# Mutations in a minibinder against a Mycobacteriaceae HNH nuclease domain-containing protein

A loop proline, touched by four binder side chains, was the most distinctive residue of the site on the target, an HNH nuclease domain-containing protein from Mycobacteriaceae. The starting design, a 64-residue minibinder, laid two helices across that loop, a neighboring helix and nearby strands. All structures and binding effects described here were computed, and would need confirming by experiment.

Target sequence: MLGDSMITEGGRTHRGSRPLPLRVDPVEHADEIVRFQRRIVVGPLDTDCHVWSGGLSDDGYGVFRITRGGVRHVVRTSRYALALSLNGSVLEPHIHALHECDNPICVRITSAEDFVRGSGVHLVGGDRRDNMRRMARMRRGGGRRAILTRDAGAVSRAERSRALRAAVVDGWDAELVAAALLGAGQPTLW

Starting binder: NKEDIKTPEELLLYTRENIMAAFAEVTRLMERGASGEEIDEVYRQIRELLAEYRRDAAELRRKQ

Each round mutated the best design so far, called the parent.

## Round 1: D40->R

By the model's reckoning, the D40->R variant was a much weaker binder than the parent. In binder helix 2, D40 had formed a salt bridge with target R38. The arginine instead paired with target D127 in a different pose, possibly because R38 repelled it.

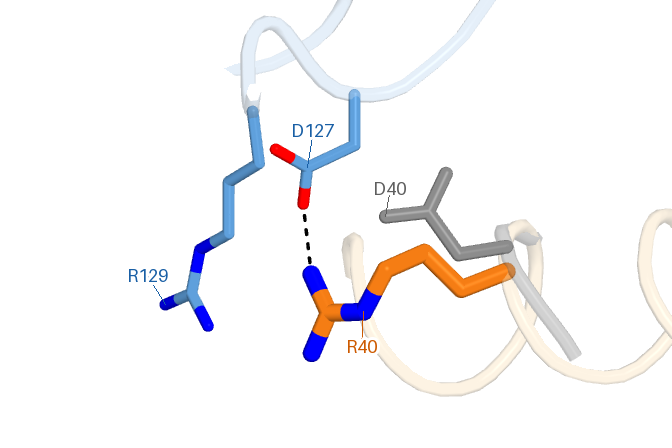
D40->R with the parent overlaid on the new pose, showing the old side chain in gray, the new in orange, and target D127 and R129 in blue. These views use one predicted model apiece and draw its polar contacts as dashes; the text follows the consensus of the predictions, so the two can differ.

## Round 2: V26->G/E31->N/Y53->M

When V26->G/E31->N/Y53->M was made, predicted binding fell sharply. Binder V26 had rested on target Q37 and binder Y53 on target V27, while binder E31 had engaged target V42, H50 and R108. The variant could not be placed reliably, and no single mutation could be blamed.

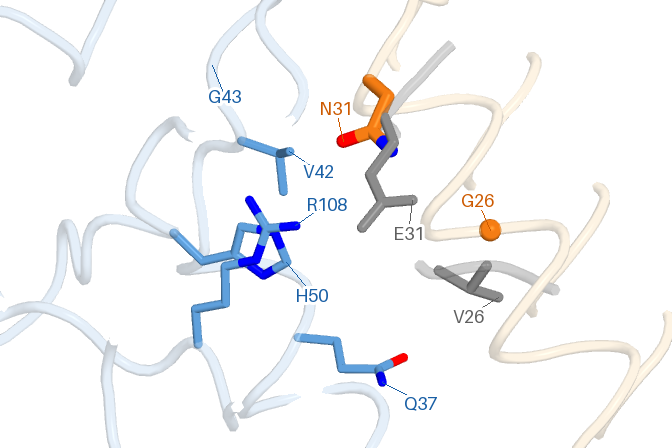
E31->N and V26->G with target Q37, V42, H50 and R108.

## Round 3: V26->S

Taken on its own, V26->S appeared to favor binding in the model. This helix 1 position traded packing against target Q37 for a hydrogen bond to it, plausibly because a hydroxyl suits the glutamine amide. Binder F23 and M30 lost their contacts with Q37, but the variant became the parent.

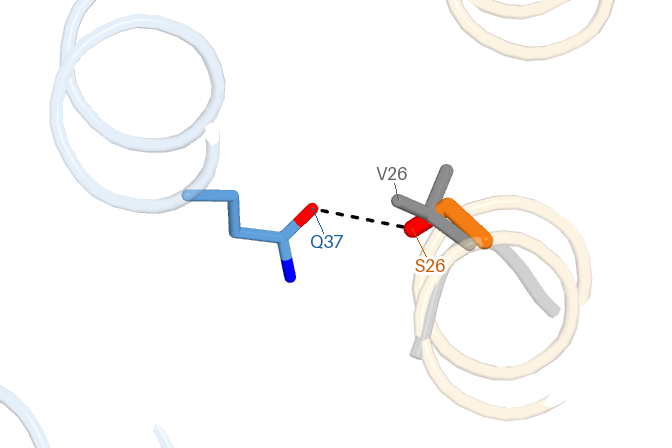
V26->S with target Q37.

## Round 4: M20->S/F23->Y/R47->S

With M20->S/F23->Y/R47->S, the binder was predicted to hold the target less firmly. In helix 1, S20 hydrogen-bonded to target N87 but gave up methionine's packing on target P26 and N87. Binder Y23 gained hydrogen bonds to target P26 and Q37 while losing contact with A30 and V34, and binder position 47 lost a glancing contact with target D31. The new polar contacts may have been poor compensation for nonpolar packing.

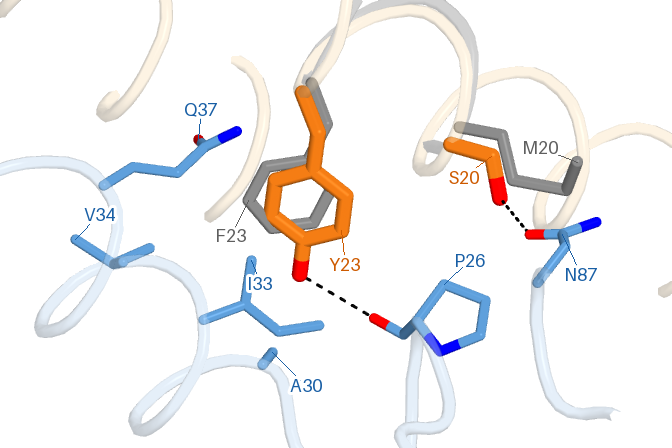
F23->Y and M20->S with target P26, A30, I33, V34, Q37 and N87.

## Round 5: F23->K/R47->K/L50->Y

Predicted affinity for F23->K/R47->K/L50->Y was greatly diminished versus the parent, and no dependable pose emerged. Binder F23 had covered target A30, I33 and V34, and binder L50 had covered target V27 and A30. A charge and a larger polar ring probably suited this hydrophobic patch poorly, though their effects were not separated.

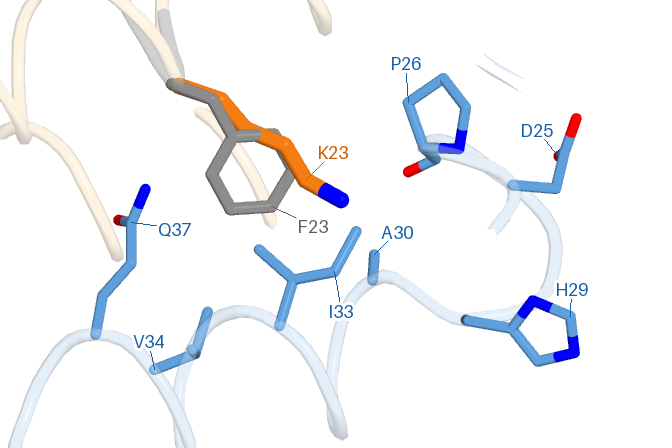
F23->K overlaid on the parent's pose, with target P26, A30, I33 and V34.

## Round 6: Y43->E

The model rated the Y43->E variant a weaker binder than the parent. In helix 2, Y43 had lain against target V34 and R38 and hydrogen-bonded to Q37. Glutamate kept the V34 contact and formed a salt bridge with R38, but binder positions 43 and 26 both lost their hydrogen bonds to Q37. The charge pair apparently could not make up the difference.

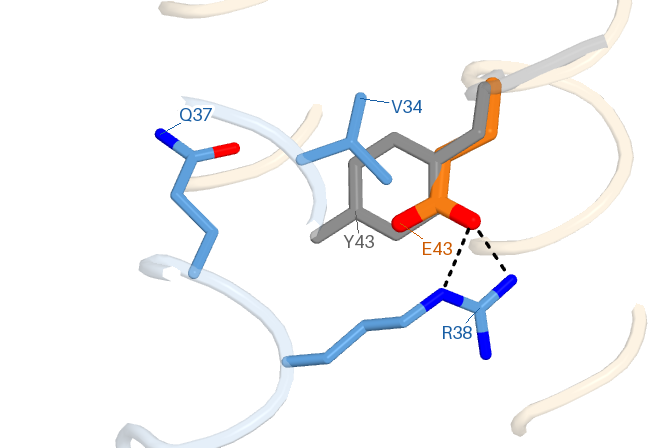
Y43->E with target V34, Q37 and R38.

## Round 7: N18->R

When N18->R was introduced, predicted binding stayed about the same. Neither side chain at this helix 1 position made lasting contact with the target, and the mutation was not kept.

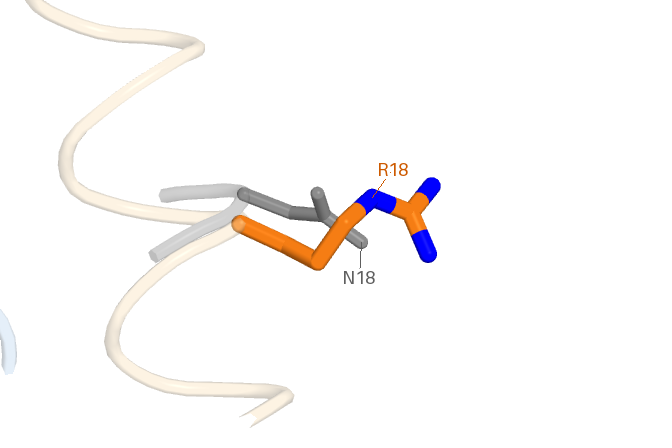
N18->R, with no target residue near enough to be drawn.

## Round 8: I19->F

On its own, I19->F appeared to strongly disfavor binding in the model. In helix 1, I19 had touched target P26, and the ring reached V27 and A30 as well. Binder L12 and T15 also gained contact with V27. However, binder R16 and M20 lost target N87, binder F23 lost target V34, and R16 came near the like-charged target R23. The extra bulk seemed to unsettle its neighbors.

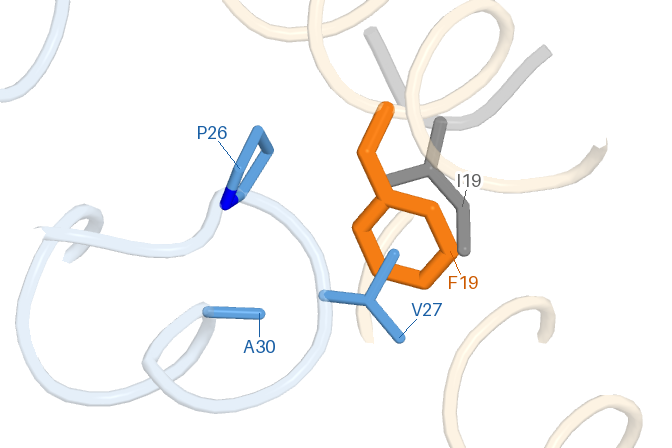
I19->F with target P26, V27 and A30.

## Round 9: L50->F

With L50->F, the binder was expected to hold the target far less firmly. In helix 2, L50 had fitted against target V27 and A30, whereas phenylalanine met target F115 in another pose. The original space may have been too small for the ring.

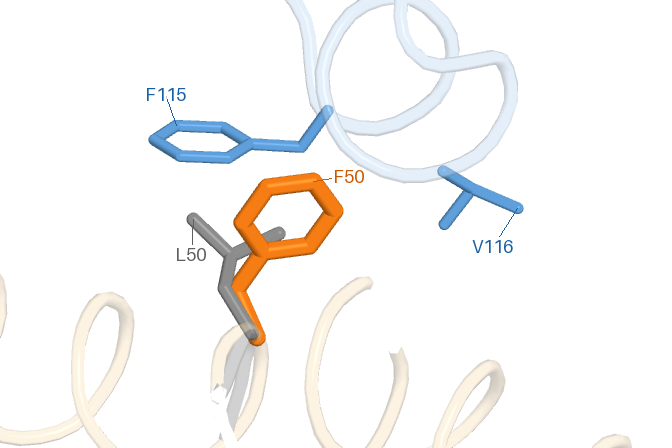
L50->F with the parent overlaid on the new pose, beside target F115 and V116.

## Round 10: F23->M

Computed affinity for F23->M was far below the parent's. Methionine still contacted target A30, I33 and V34, but binder R16 and I19 left target P26, and R16 lost its hydrogen bond to the target N87 backbone. New contacts from binder I19 and M20 to target V27, and from binder T27 to target Q37, did not compensate. The rigid ring may have kept helix 1 in register.

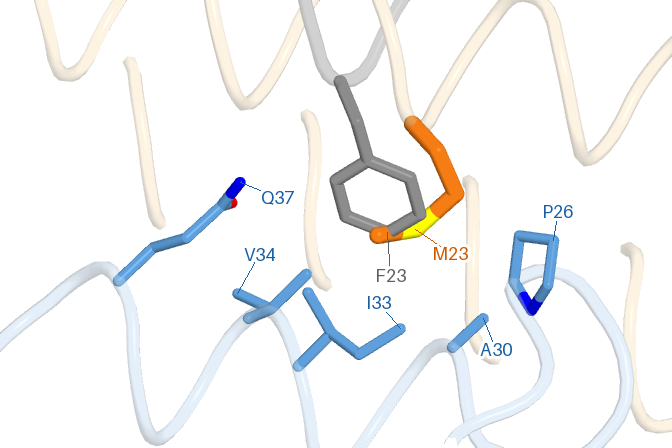
F23->M with target P26, A30, I33, V34 and Q37.

## Round 11: T27->N/R47->H/Y53->V

By the model's estimate, T27->N/R47->H/Y53->V gave a much weaker binder, with no reliable placement. Binder T27 had only grazed target Q37 and H50, as binder R47 had target D31, while binder Y53 had leaned on target V27. Shortening Y53 may have contributed, but was not tested alone.

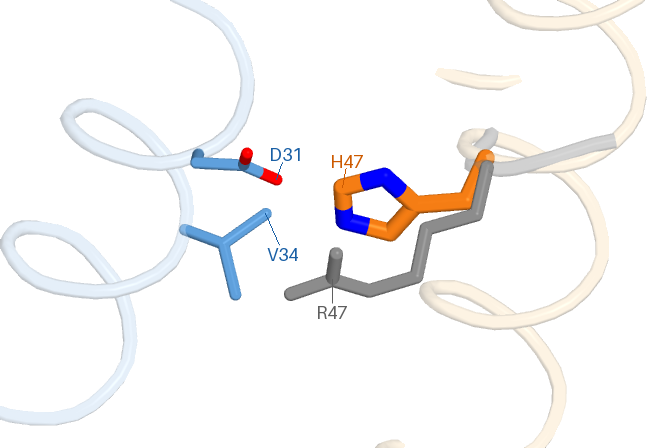
R47->H overlaid on the parent's pose, with target D31 and V34.

## Round 12: E31->S

When E31->S was made, predicted binding went down. Near the end of helix 1, serine retained contact with target V42 but lost glutamate's packing and hydrogen bond with target H50, probably for lack of reach. Binder F23 and M30 regained target Q37, while binder R16 lost target V27.

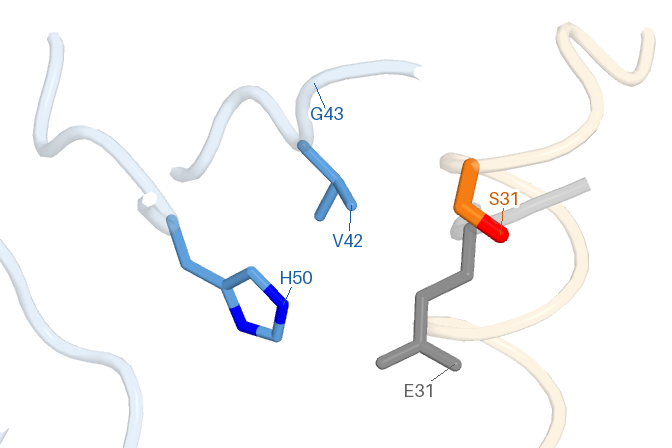
E31->S with target V42, G43 and H50.

## Round 13: R16->I/Y43->H/R47->H

Taken together, R16->I/Y43->H/R47->H appeared to strongly disfavor modelled binding, and the pose was uncertain. In helix 1, R16 had formed a salt bridge with target D25 and a hydrogen bond to the target N87 backbone. Isoleucine could supply neither, although replacing binder Y43 beside target Q37 may also have mattered.

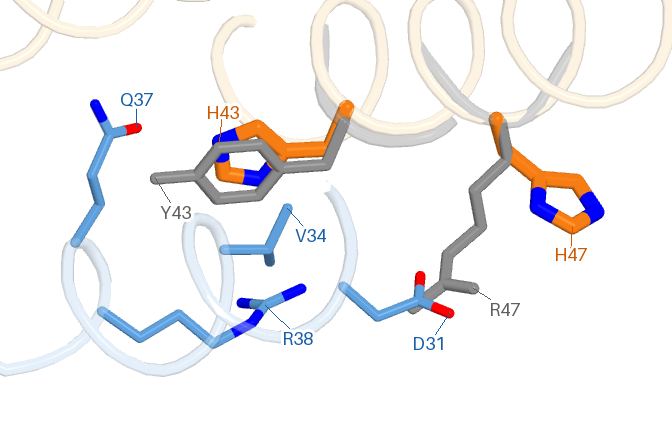
Y43->H and R47->H overlaid on the parent's pose, with target D31, V34, Q37 and R38.

## Round 14: Y53->W

With Y53->W, the binder was predicted to grip the target less firmly. Both rings at this helix 2 position lay against target V27, so the contacts did not explain the decline.

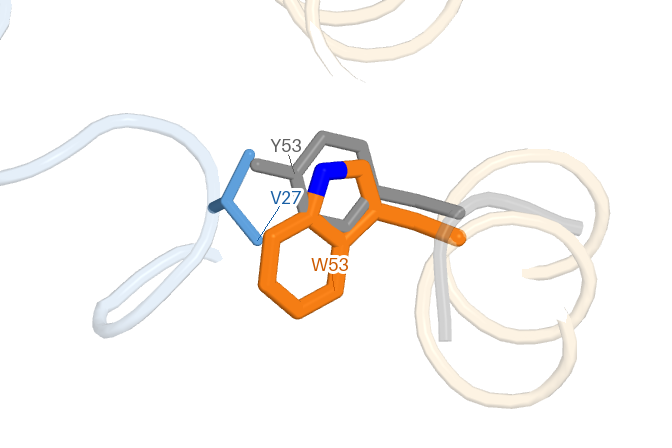
Y53->W with target V27.

## Round 15: M20->I/M30->F/E31->L

Predicted affinity for M20->I/M30->F/E31->L was sharply diminished, and the model found no convincing arrangement. Binder M20 had contacted target P26 and N87, and binder M30 and E31 had shared target V42. Leucine could not preserve the hydrogen bond to target H50, and replacing two flexible methionines may have added strain.

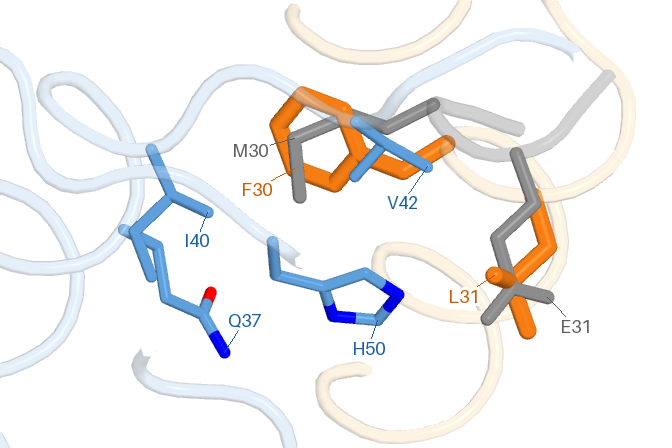
E31->L and M30->F with target Q37, I40, V42 and H50.

## Round 16: L13->Q/S26->V/K63->S

By the model's reckoning, the L13->Q/S26->V/K63->S variant was a stronger binder than the parent, which it replaced. The restored V26 packed against target Q37 in place of serine's hydrogen bond. Binder F23 recovered its contact with target P26 and its backbone hydrogen bond to Q37. Binder positions 13 (helix 1) and 63 (helix 2) had no persistent target contact before or after. Because serine had outperformed valine in round 3, the reversion alone was an unlikely explanation.

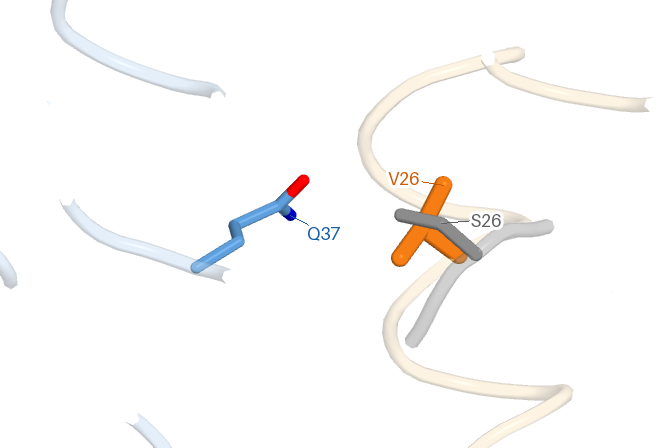
S26->V with target Q37.

## Round 17: R16->H/E31->A/Y53->R

When R16->H/E31->A/Y53->R was introduced, predicted binding dropped steeply, and no trustworthy pose remained. In the parent, R16 had engaged target D25, P26 and N87, E31 target V42 and H50, and Y53 target V27. Altering both ends of the interface at once probably removed too much support.

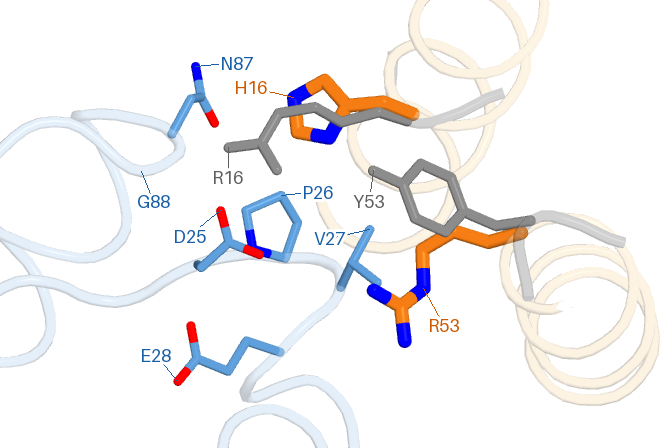
R16->H and Y53->R overlaid on the parent's pose, with target D25, P26, V27 and N87.

## The final design: L13->Q/K63->S

The best design came from round 16: NKEDIKTPEELLQYTRENIMAAFAEVTRLMERGASGEEIDEVYRQIRELLAEYRRDAAELRRSQ

It had a confidently modelled interface and was predicted to bind far better than the start. With position 26 back to valine, only L13->Q/K63->S distinguished the two. Direct contacts did not explain the gain, and neither mutation was tested alone.

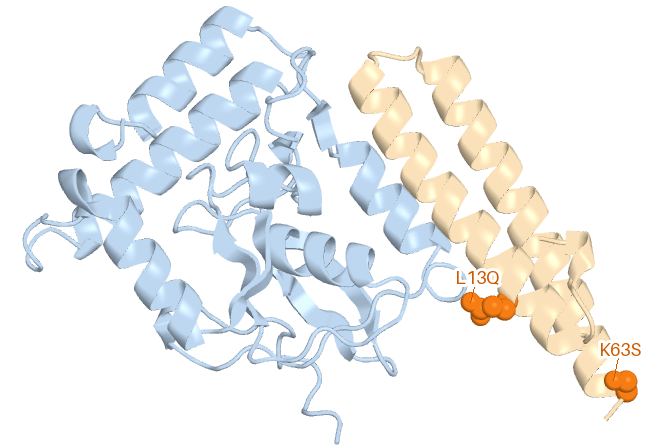
The final complex, with the target in pale blue, the binder in pale orange and side chains differing from the start as orange spheres.

## What the target wanted from a binder

The predictions favored a closely fitted hydrophobic center, with binder I19 and M20 on target P26, binder F23 across target P26, A30, I33 and V34, and binder L50 and Y53 on target V27. Around it, they favored arginine at binder position 16 for target D25 and N87, tyrosine at 43 for target Q37, and glutamate at 31 for target H50, beside binder M30 on target V42. Either serine or valine at binder position 26 served against Q37.

They disfavored larger aromatic side chains at binder positions 19, 50 and 53, methionine at 23, serine at 31, glutamate at 43 and charge reversal at 40. New contacts were no assurance of better predicted binding when they came at the cost of established ones.